The starting design was a 64-residue minibinder with two helices joined by a loop, modelled against pyrimidine (deoxy)nucleoside triphosphate pyrophosphohydrolase from Enterobacterales.

Target sequence: MIDVVAAIIEQNGKILLAQRDSCRDQAGLWEFPGGKVEAGESQPQALIRELTEELNIEASVTRYIATNQWHSDKQTIRLHAWLIESFSGELALHCHSAIVWLAPEEAYRYPLAPADIPLLDAFIAQKQ

Starting binder sequence: SALEQMKDILSKLEGIRDGLLQIITENAENPKVSSKIQRELNYAAYDAQAAVSTTEEIIAELEQ

Backbone model:
């Protein structure tokens, strides 16, 4: 079983989606940026590290949103979503082919990575 | 054979998944396709992918 973190980054009522590049599994699908939790890391620590690596930003983790358990063909993955409401640095795409900022309800207009769909649901439900 | 039938089923499931993803993409800016419908389309594509994955596992077992 692997723990993975994902960032819902919210600015001015919009959230960030990032498109998986052609070298990754599920290439072309849109996701919340993140990655695996490494030994000795908390989930917020892992997320901060992944956002630095992938997007070149220094993020402040606001709160936990939800977890979705998802099966890959090799193992079970627990995907933990955390809210980011502030960051510094200039966004650079090190691991993604594109980004877009959308109102949360508009994110369904993009073909989403399957594991991320319930996380978006949970975030929207919490705002109501 | 069961194996040949399952491979044919896999090809059809892949087509359904790909068709659903294409509908999502083609209608991203279509105002007649509501966010509720787009959410449902995303879940339909997810369900089709789950069927593809299960069918692939069955084929792998039949090939053993």
């Amino acid at each position: 079983m692997i723990d993975v973190v994902a960032a819902i980054i919210e600015q001015n009522g919009k959230i960030l989606l990032a498109q998986r590049d052609s070298c990754r599994d599920q290439a072309g699908l849109w996701e919340f940026p993140g990655g695996k939790v490494e030994a000795g890391e908390s989930q917020p620590q892992a997320l901060i590290r992944e956002l630095t690596e992938e997007l070149n930003i220094e993020a402040s983790v606001t709160r936990y949103i939800a977890t979705n358990q998802w099966h890959s063909d090799k193992q079970t993955i627990r995907l933990h979503a955390w809210l980011i409401e502030s960051f510094s640095g200039e966004l650079a795409l090190h691991c993604h082919s594109a980004i877009v900022w959308l109102a949360p309800e508009e994110a369904y207009r993009y073909p989403l990575a399957p594991a991320d769909i319930p996380l978006l649901d949970a975030f929207i439900a919490q705002k109501q | 054979s069961a194996l040949e039938q399952m491979k044919d089923i896999l090809s059809k499931l892949e087509g359904i998944r790909d068709g659903l993803l294409q509908i999502i993409t083609e209608n991203a800016e279509n105002p007649k396709v509501s966010s509720k419908i787009q959410r449902e389309l995303n879940y339909a594509a997810y369900d089709a992918q789950a069927a593809v994955s299960t069918t692939e596992e069955i084929i792998a077992e039949l090939e053993q």

On the binder's first helix, L21 lay against target L29, and I24 against target Y110 and P111. The loop hydrogen-bonded to target R109 through the backbones of A28 and V33. On the second helix, Q38, R39, N42, Y43 and Y46 covered the target surface from Y108 to D121. All structures and effects on binding described here came from calculation, with no experimental measurement.

## Mutant 1: I24→Q

Replacing I24 in the first helix with glutamine was predicted to be deleterious. The isoleucine had rested on target Y110 and P111, whereas the mutant could not be placed reliably. A polar amide probably suited these two rings less well than a hydrocarbon side chain.

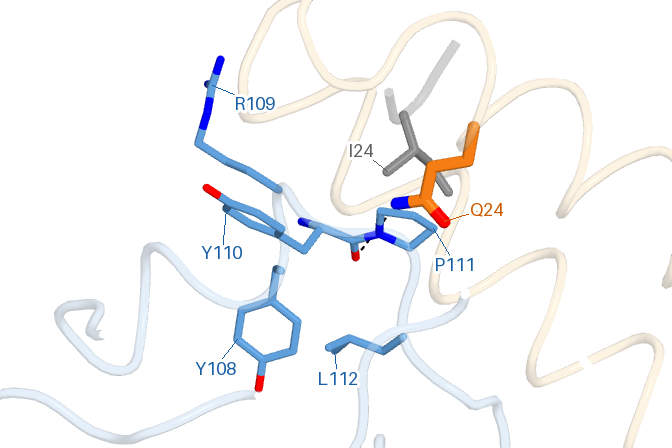
Binder replacement I24→Q, with the old side chain in gray, the new one in orange and target residues Y108 to L112 in blue. Dashes in these pictures mark polar contacts in a single prediction; only those that persist from model to model count as bonds in the text.

## Mutant 2: N42→F

The modelled interaction became weaker with N42→F in the second helix. The asparagine had hydrogen-bonded to the target backbone at Y108, Y110 and L112 while touching L112 and I117. No dependable binding mode emerged for phenylalanine, which is bulkier and cannot form those bonds.

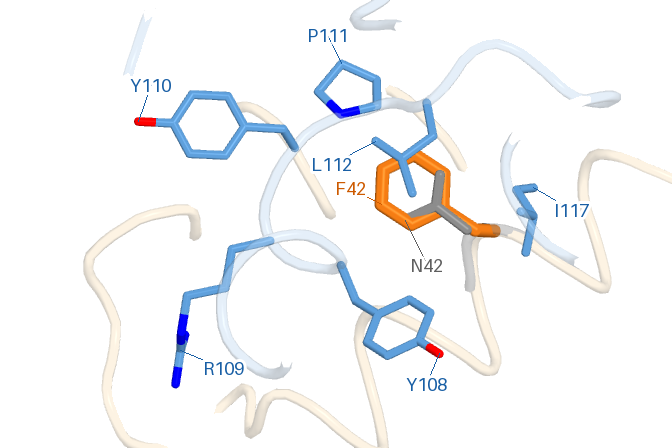
N42→F, overlaid on the earlier design's pose, with target Y108 to L112 and I117.

## Mutant 3: R39→K

R39→K, in the second helix, was predicted to be neutral and was not kept. Like arginine, lysine lay against target Y108 and formed a salt bridge with target D121, suggesting that either long, positive side chain could serve. The backbone hydrogen bond from binder V33 to target R109 disappeared without evident cost.

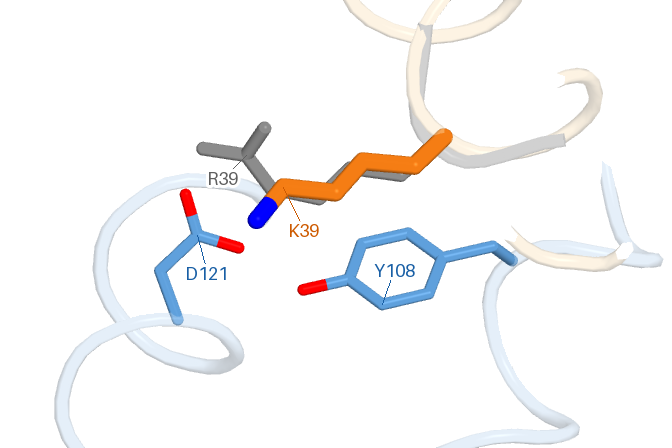
R39→K beside target Y108 and D121.

## Mutant 4: E57→R

E57→R, late in the second helix, was predicted to stabilize the complex, and this mutant became the best design so far. The glutamate had made no consistent contact, but arginine reached target D73. No salt bridge was seen, although exchanging a negative charge for a positive one near an aspartate plausibly helped.

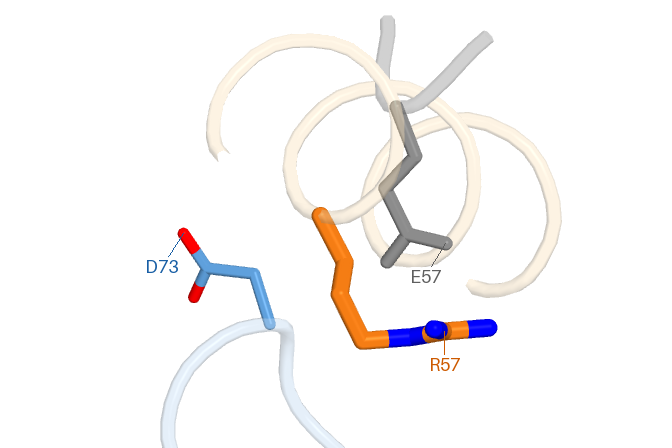
E57→R beside target D73.

## Mutant 5: I24→N

Introduced into the design carrying R57, I24→N made the modelled interaction much weaker. The mutant had no reliable placement. Asparagine is short and polar, and was presumably a poor substitute for isoleucine against target Y110 and P111.

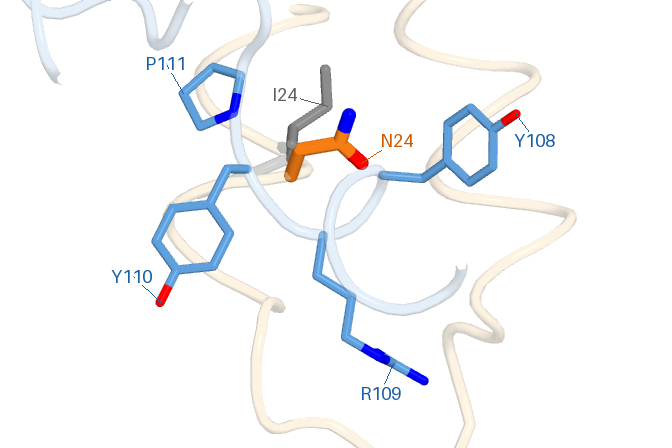
I24→N, superimposed on the earlier design's pose, with target Y108 to P111.

## Mutant 6: V33→D

The loop replacement V33→D was predicted to be strongly deleterious. V33 had hydrogen-bonded to target R109, and the mutant's position on the target was uncertain. Because that bond used the binder's backbone, the contacts did not explain the result directly. A charge in place of valine may have disturbed the loop's shape.

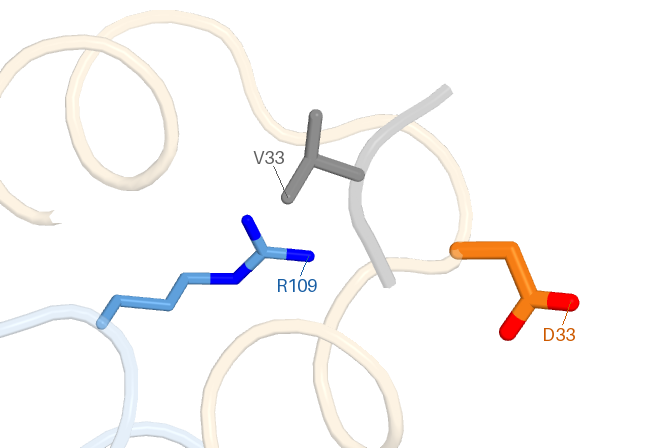
V33→D, overlaid on the earlier design's pose, with target R109.

## Mutant 7: R39→I

A large destabilization of the complex was predicted for R39→I. Arginine had contacted target Y108 and paired with target D121, but the mutant yielded no trustworthy arrangement. Isoleucine lacks the reach and charge shared by arginine and lysine, which probably contributed.

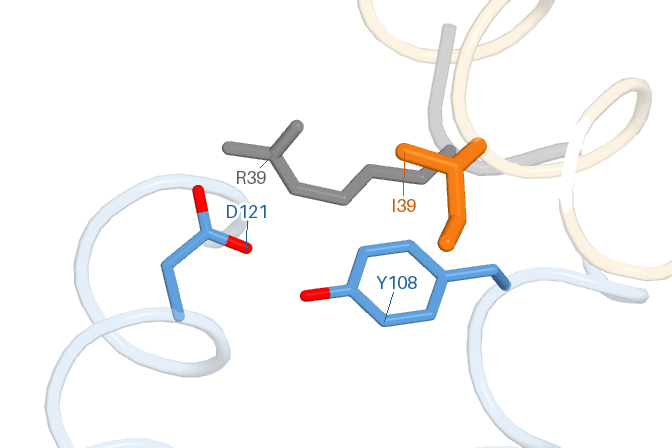
R39→I with target Y108 and D121.

## Mutant 8: L21→I

L21→I in the first helix left the modelled interaction essentially unchanged, and leucine was retained. Isoleucine preserved the contact with target L29 and added one with P111. Both nonpolar shapes appeared to fit, and the extra contact brought no clear advantage.

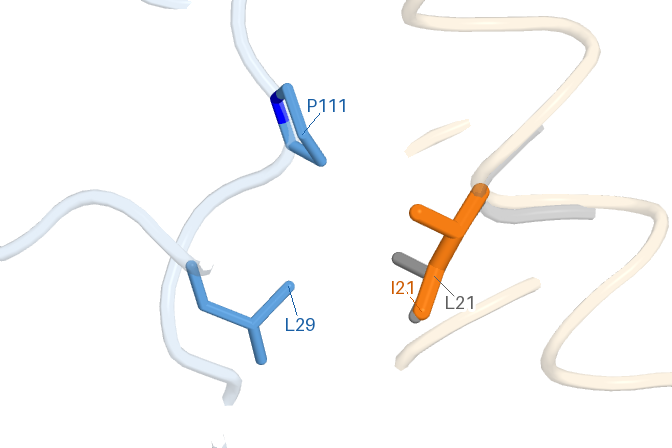
L21→I near target L29 and P111.

## Mutant 9: R57→K

The R57→K replacement was predicted to be neutral, so arginine stayed. Lysine only grazed target D73, where arginine had rested against it. The similar outcome suggested that charge mattered more here than close packing.

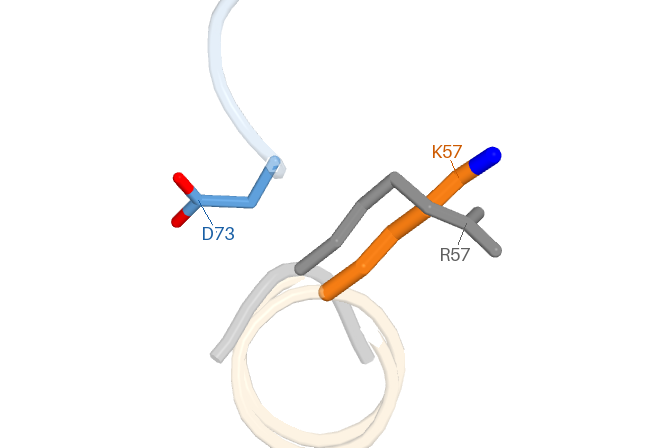
R57→K beside target D73.

## Mutant 10: S35→A

Predicted stability was about the same with S35→A, early in the second helix, and the replacement was not adopted. Serine had lightly touched target E105, Y108 and R109, and alanine made similarly faint contact with these and E106. Binder Y43 lost its contact with target P118. Neither small side chain seemed to engage the surface much.

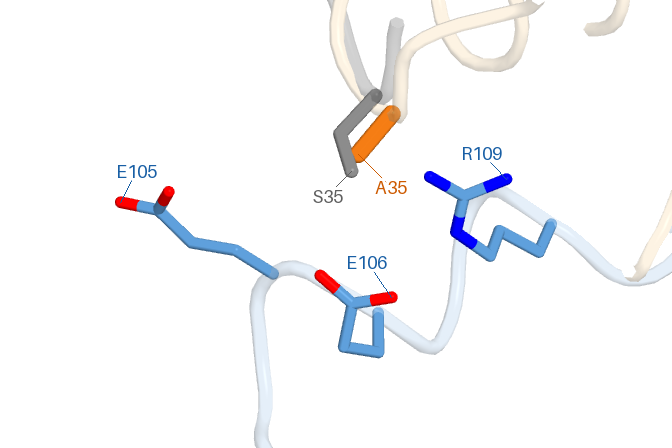
S35→A with target E105, E106 and R109.

## Mutant 11: I24→Q

I24→Q, now made in the design carrying R57, was predicted to destabilize the complex severely. Once again, a well-defined fit against target Y110 and P111 gave way to an uncertain placement. Together with the asparagine mutant, this pointed to a need for a nonpolar side chain.

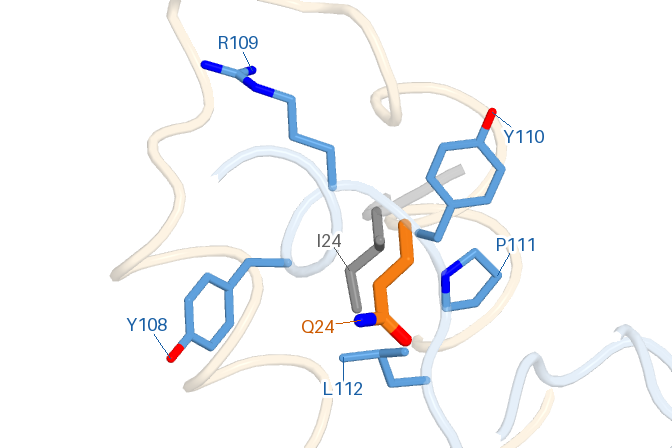
I24→Q with target residues Y108 to L112.

## Mutant 12: A28→I

With A28→I in the loop, the modelled interaction became much stronger, giving a new best design so far. Isoleucine kept alanine's backbone hydrogen bond to target R109 and also reached target Y110. Covering that aromatic ring with a larger nonpolar group was a likely source of the gain.

Nearby contacts adjusted as well. The backbone of binder N27 bonded to target R109, while binder Q38 gained a hydrogen bond to the R109 backbone and lost contact with target Y108.

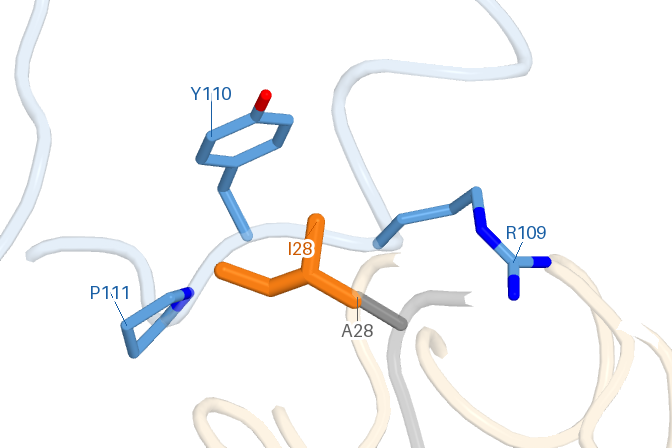
A28→I beside target R109, Y110 and P111.

## Mutant 13: N30→W

In the design carrying I28 and R57, N30→W was predicted to be highly deleterious. The backbone of this loop asparagine had bonded to target R109, whereas the mutant could not be positioned with confidence. The bulky indole may have been incompatible with the turn between the helices.

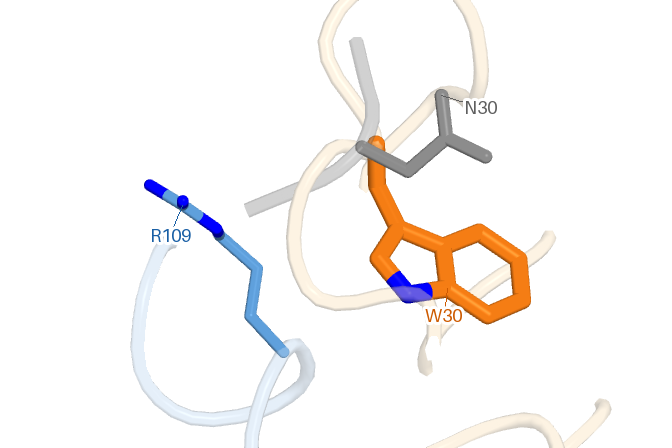
N30→W near target R109.

## Mutant 14: E56→K

E56→K in the second helix was predicted to be beneficial and was carried forward. The glutamate had placed a negative charge close to target D73. Lysine instead settled against that aspartate, and binder S53 gained contact with it too. Relief of charge repulsion was the likely explanation, consistent with the result at binder position 57.

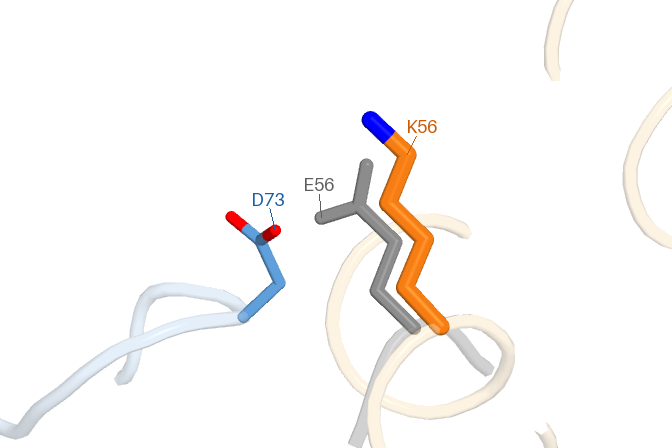
E56→K beside target D73.

## Mutant 15: N27→D

Compared with the best design so far, which now included K56, N27→D weakened the modelled interaction. At this end of the first helix, a backbone hydrogen bond to target R109 dwindled to a glancing contact. Binder N30 also lost its bond to R109, although binder P31 and Q38 gained contacts with target R109 and Y108, respectively. The added carboxylate formed no salt bridge with the arginine and may have unsettled the loop.

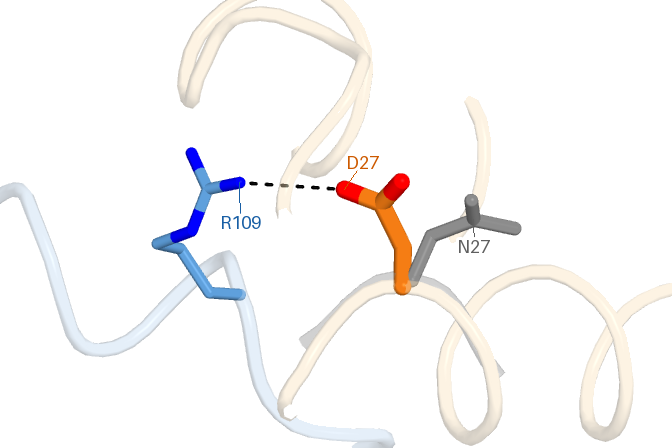
N27→D near target R109.

## Mutant 16: N42→L

N42→L was predicted to destabilize the complex greatly. Leucine fitted against target Y108, P111, L112 and I117, but asparagine's hydrogen bonds to the target backbone were gone. Binder I24 and S53 lost contact with target Y110 and D73, respectively, while binder K56 gained a salt bridge to D73. As with phenylalanine, nonpolar bulk apparently could not replace an amide that satisfied the target's backbone groups.

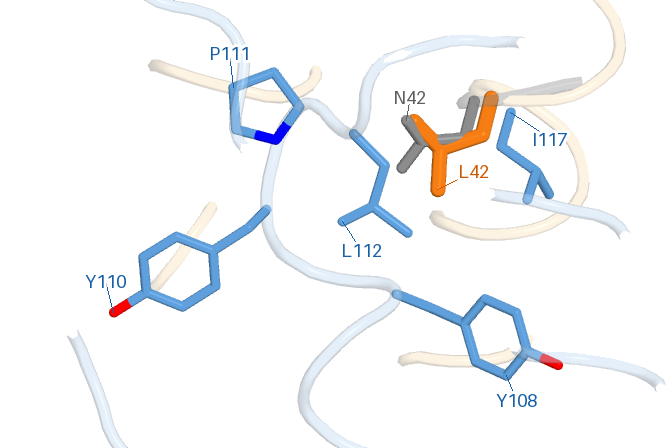
N42→L among target Y108, Y110, P111, L112 and I117.

## Mutant 17: Q38→W

The second-helix replacement Q38→W was predicted to be deleterious. Tryptophan kept contact with target R109 and added Y108, but gave up glutamine's hydrogen bond to the R109 backbone. The bond from binder N27 to R109 was lost too. The larger ring evidently did not make up for the altered polar contacts.

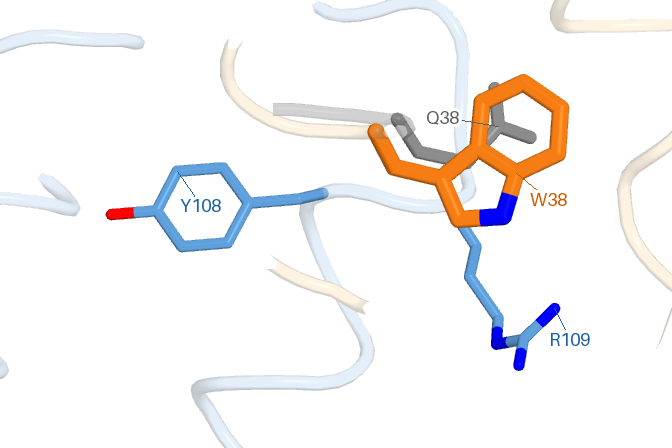
Q38→W beside target Y108 and R109.

## Mutant 18: R39→S

R39→S gave a weaker modelled interaction. Serine still touched target Y108 but could not form the salt bridge with D121. Binder S35 gained a hydrogen bond to target R109, while binder Y43 and S53 parted from target P118 and D73, respectively. Of the replacements at position 39, only lysine was tolerated, implying that the charge pair mattered.

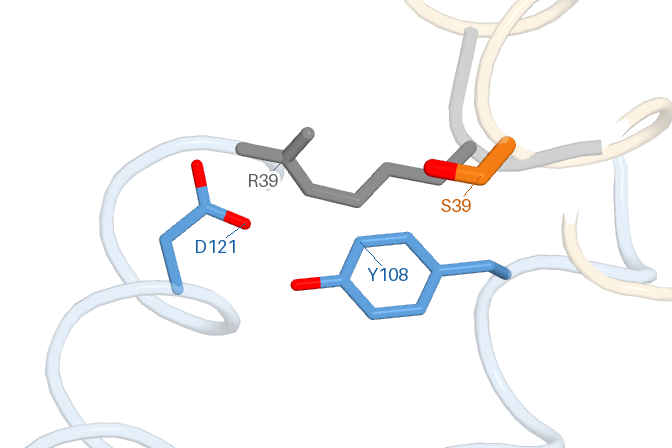
R39→S with target Y108 and D121.

## Mutant 19: S35→V

S35→V was predicted to stabilize the complex and was kept. Where serine had only brushed target E105, E106, Y108 and R109, valine packed against Y108 and R109. Since alanine had been neutral, the added nonpolar bulk probably accounted for the benefit. It came despite the loss of binder N27's backbone bond to target R109 and binder Y43's contact with target P118.

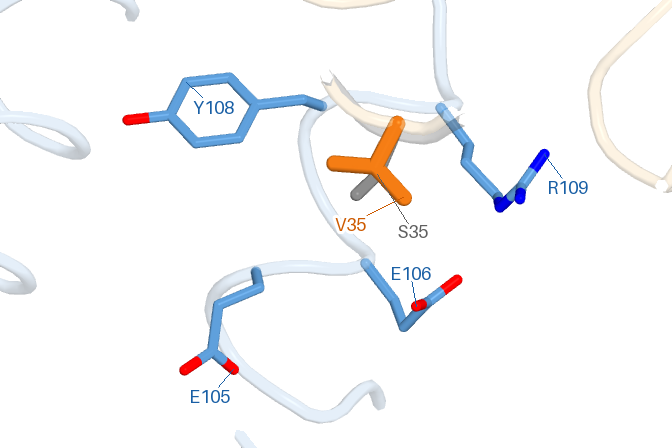
S35→V with target E105, E106, Y108 and R109.

## The final design and the target's preferences

Mutant 19 was the best design overall. It combined A28→I, S35→V, E56→K and E57→R, had a confidently modelled interface, and was predicted to bind much more strongly than the starting design.

Final binder sequence: SALEQMKDILSKLEGIRDGLLQIITENIENPKVSVKIQRELNYAAYDAQAAVSTTKRIIAELEQ

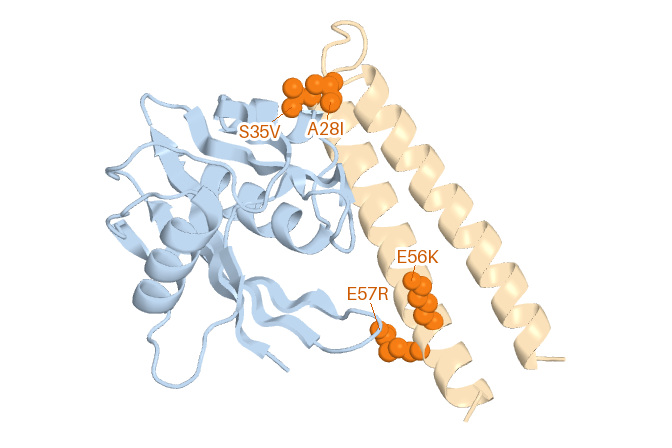
The whole final complex, with the target in pale blue, the binder in pale orange and the side chains that differ from the start as orange spheres.

The predictions favored nonpolar cover for the target's Y108 to P111 segment, with isoleucines at binder positions 24 and 28 over Y110 and P111, and valine at 35 against Y108 and R109. Either leucine or isoleucine served at binder position 21, next to target L29. Where the target offered backbone groups, amides were preferred, as at binder N42 and Q38. Its aspartates favored positive partners: arginine or lysine at binder position 39 for D121, and lysine at 56 with either residue at 57 for D73. Binder Y43, Y46, Q49 and S53 completed the interface, but were not varied.

The predictions argued against polar amides at binder position 24, hydrophobic substitutes for N42 or Q38, loss of the positive charge at 39, and acidic residues facing target D73. In and beside the binder loop that met target R109, they also disfavored aspartate at 27 or 33 and tryptophan at 30.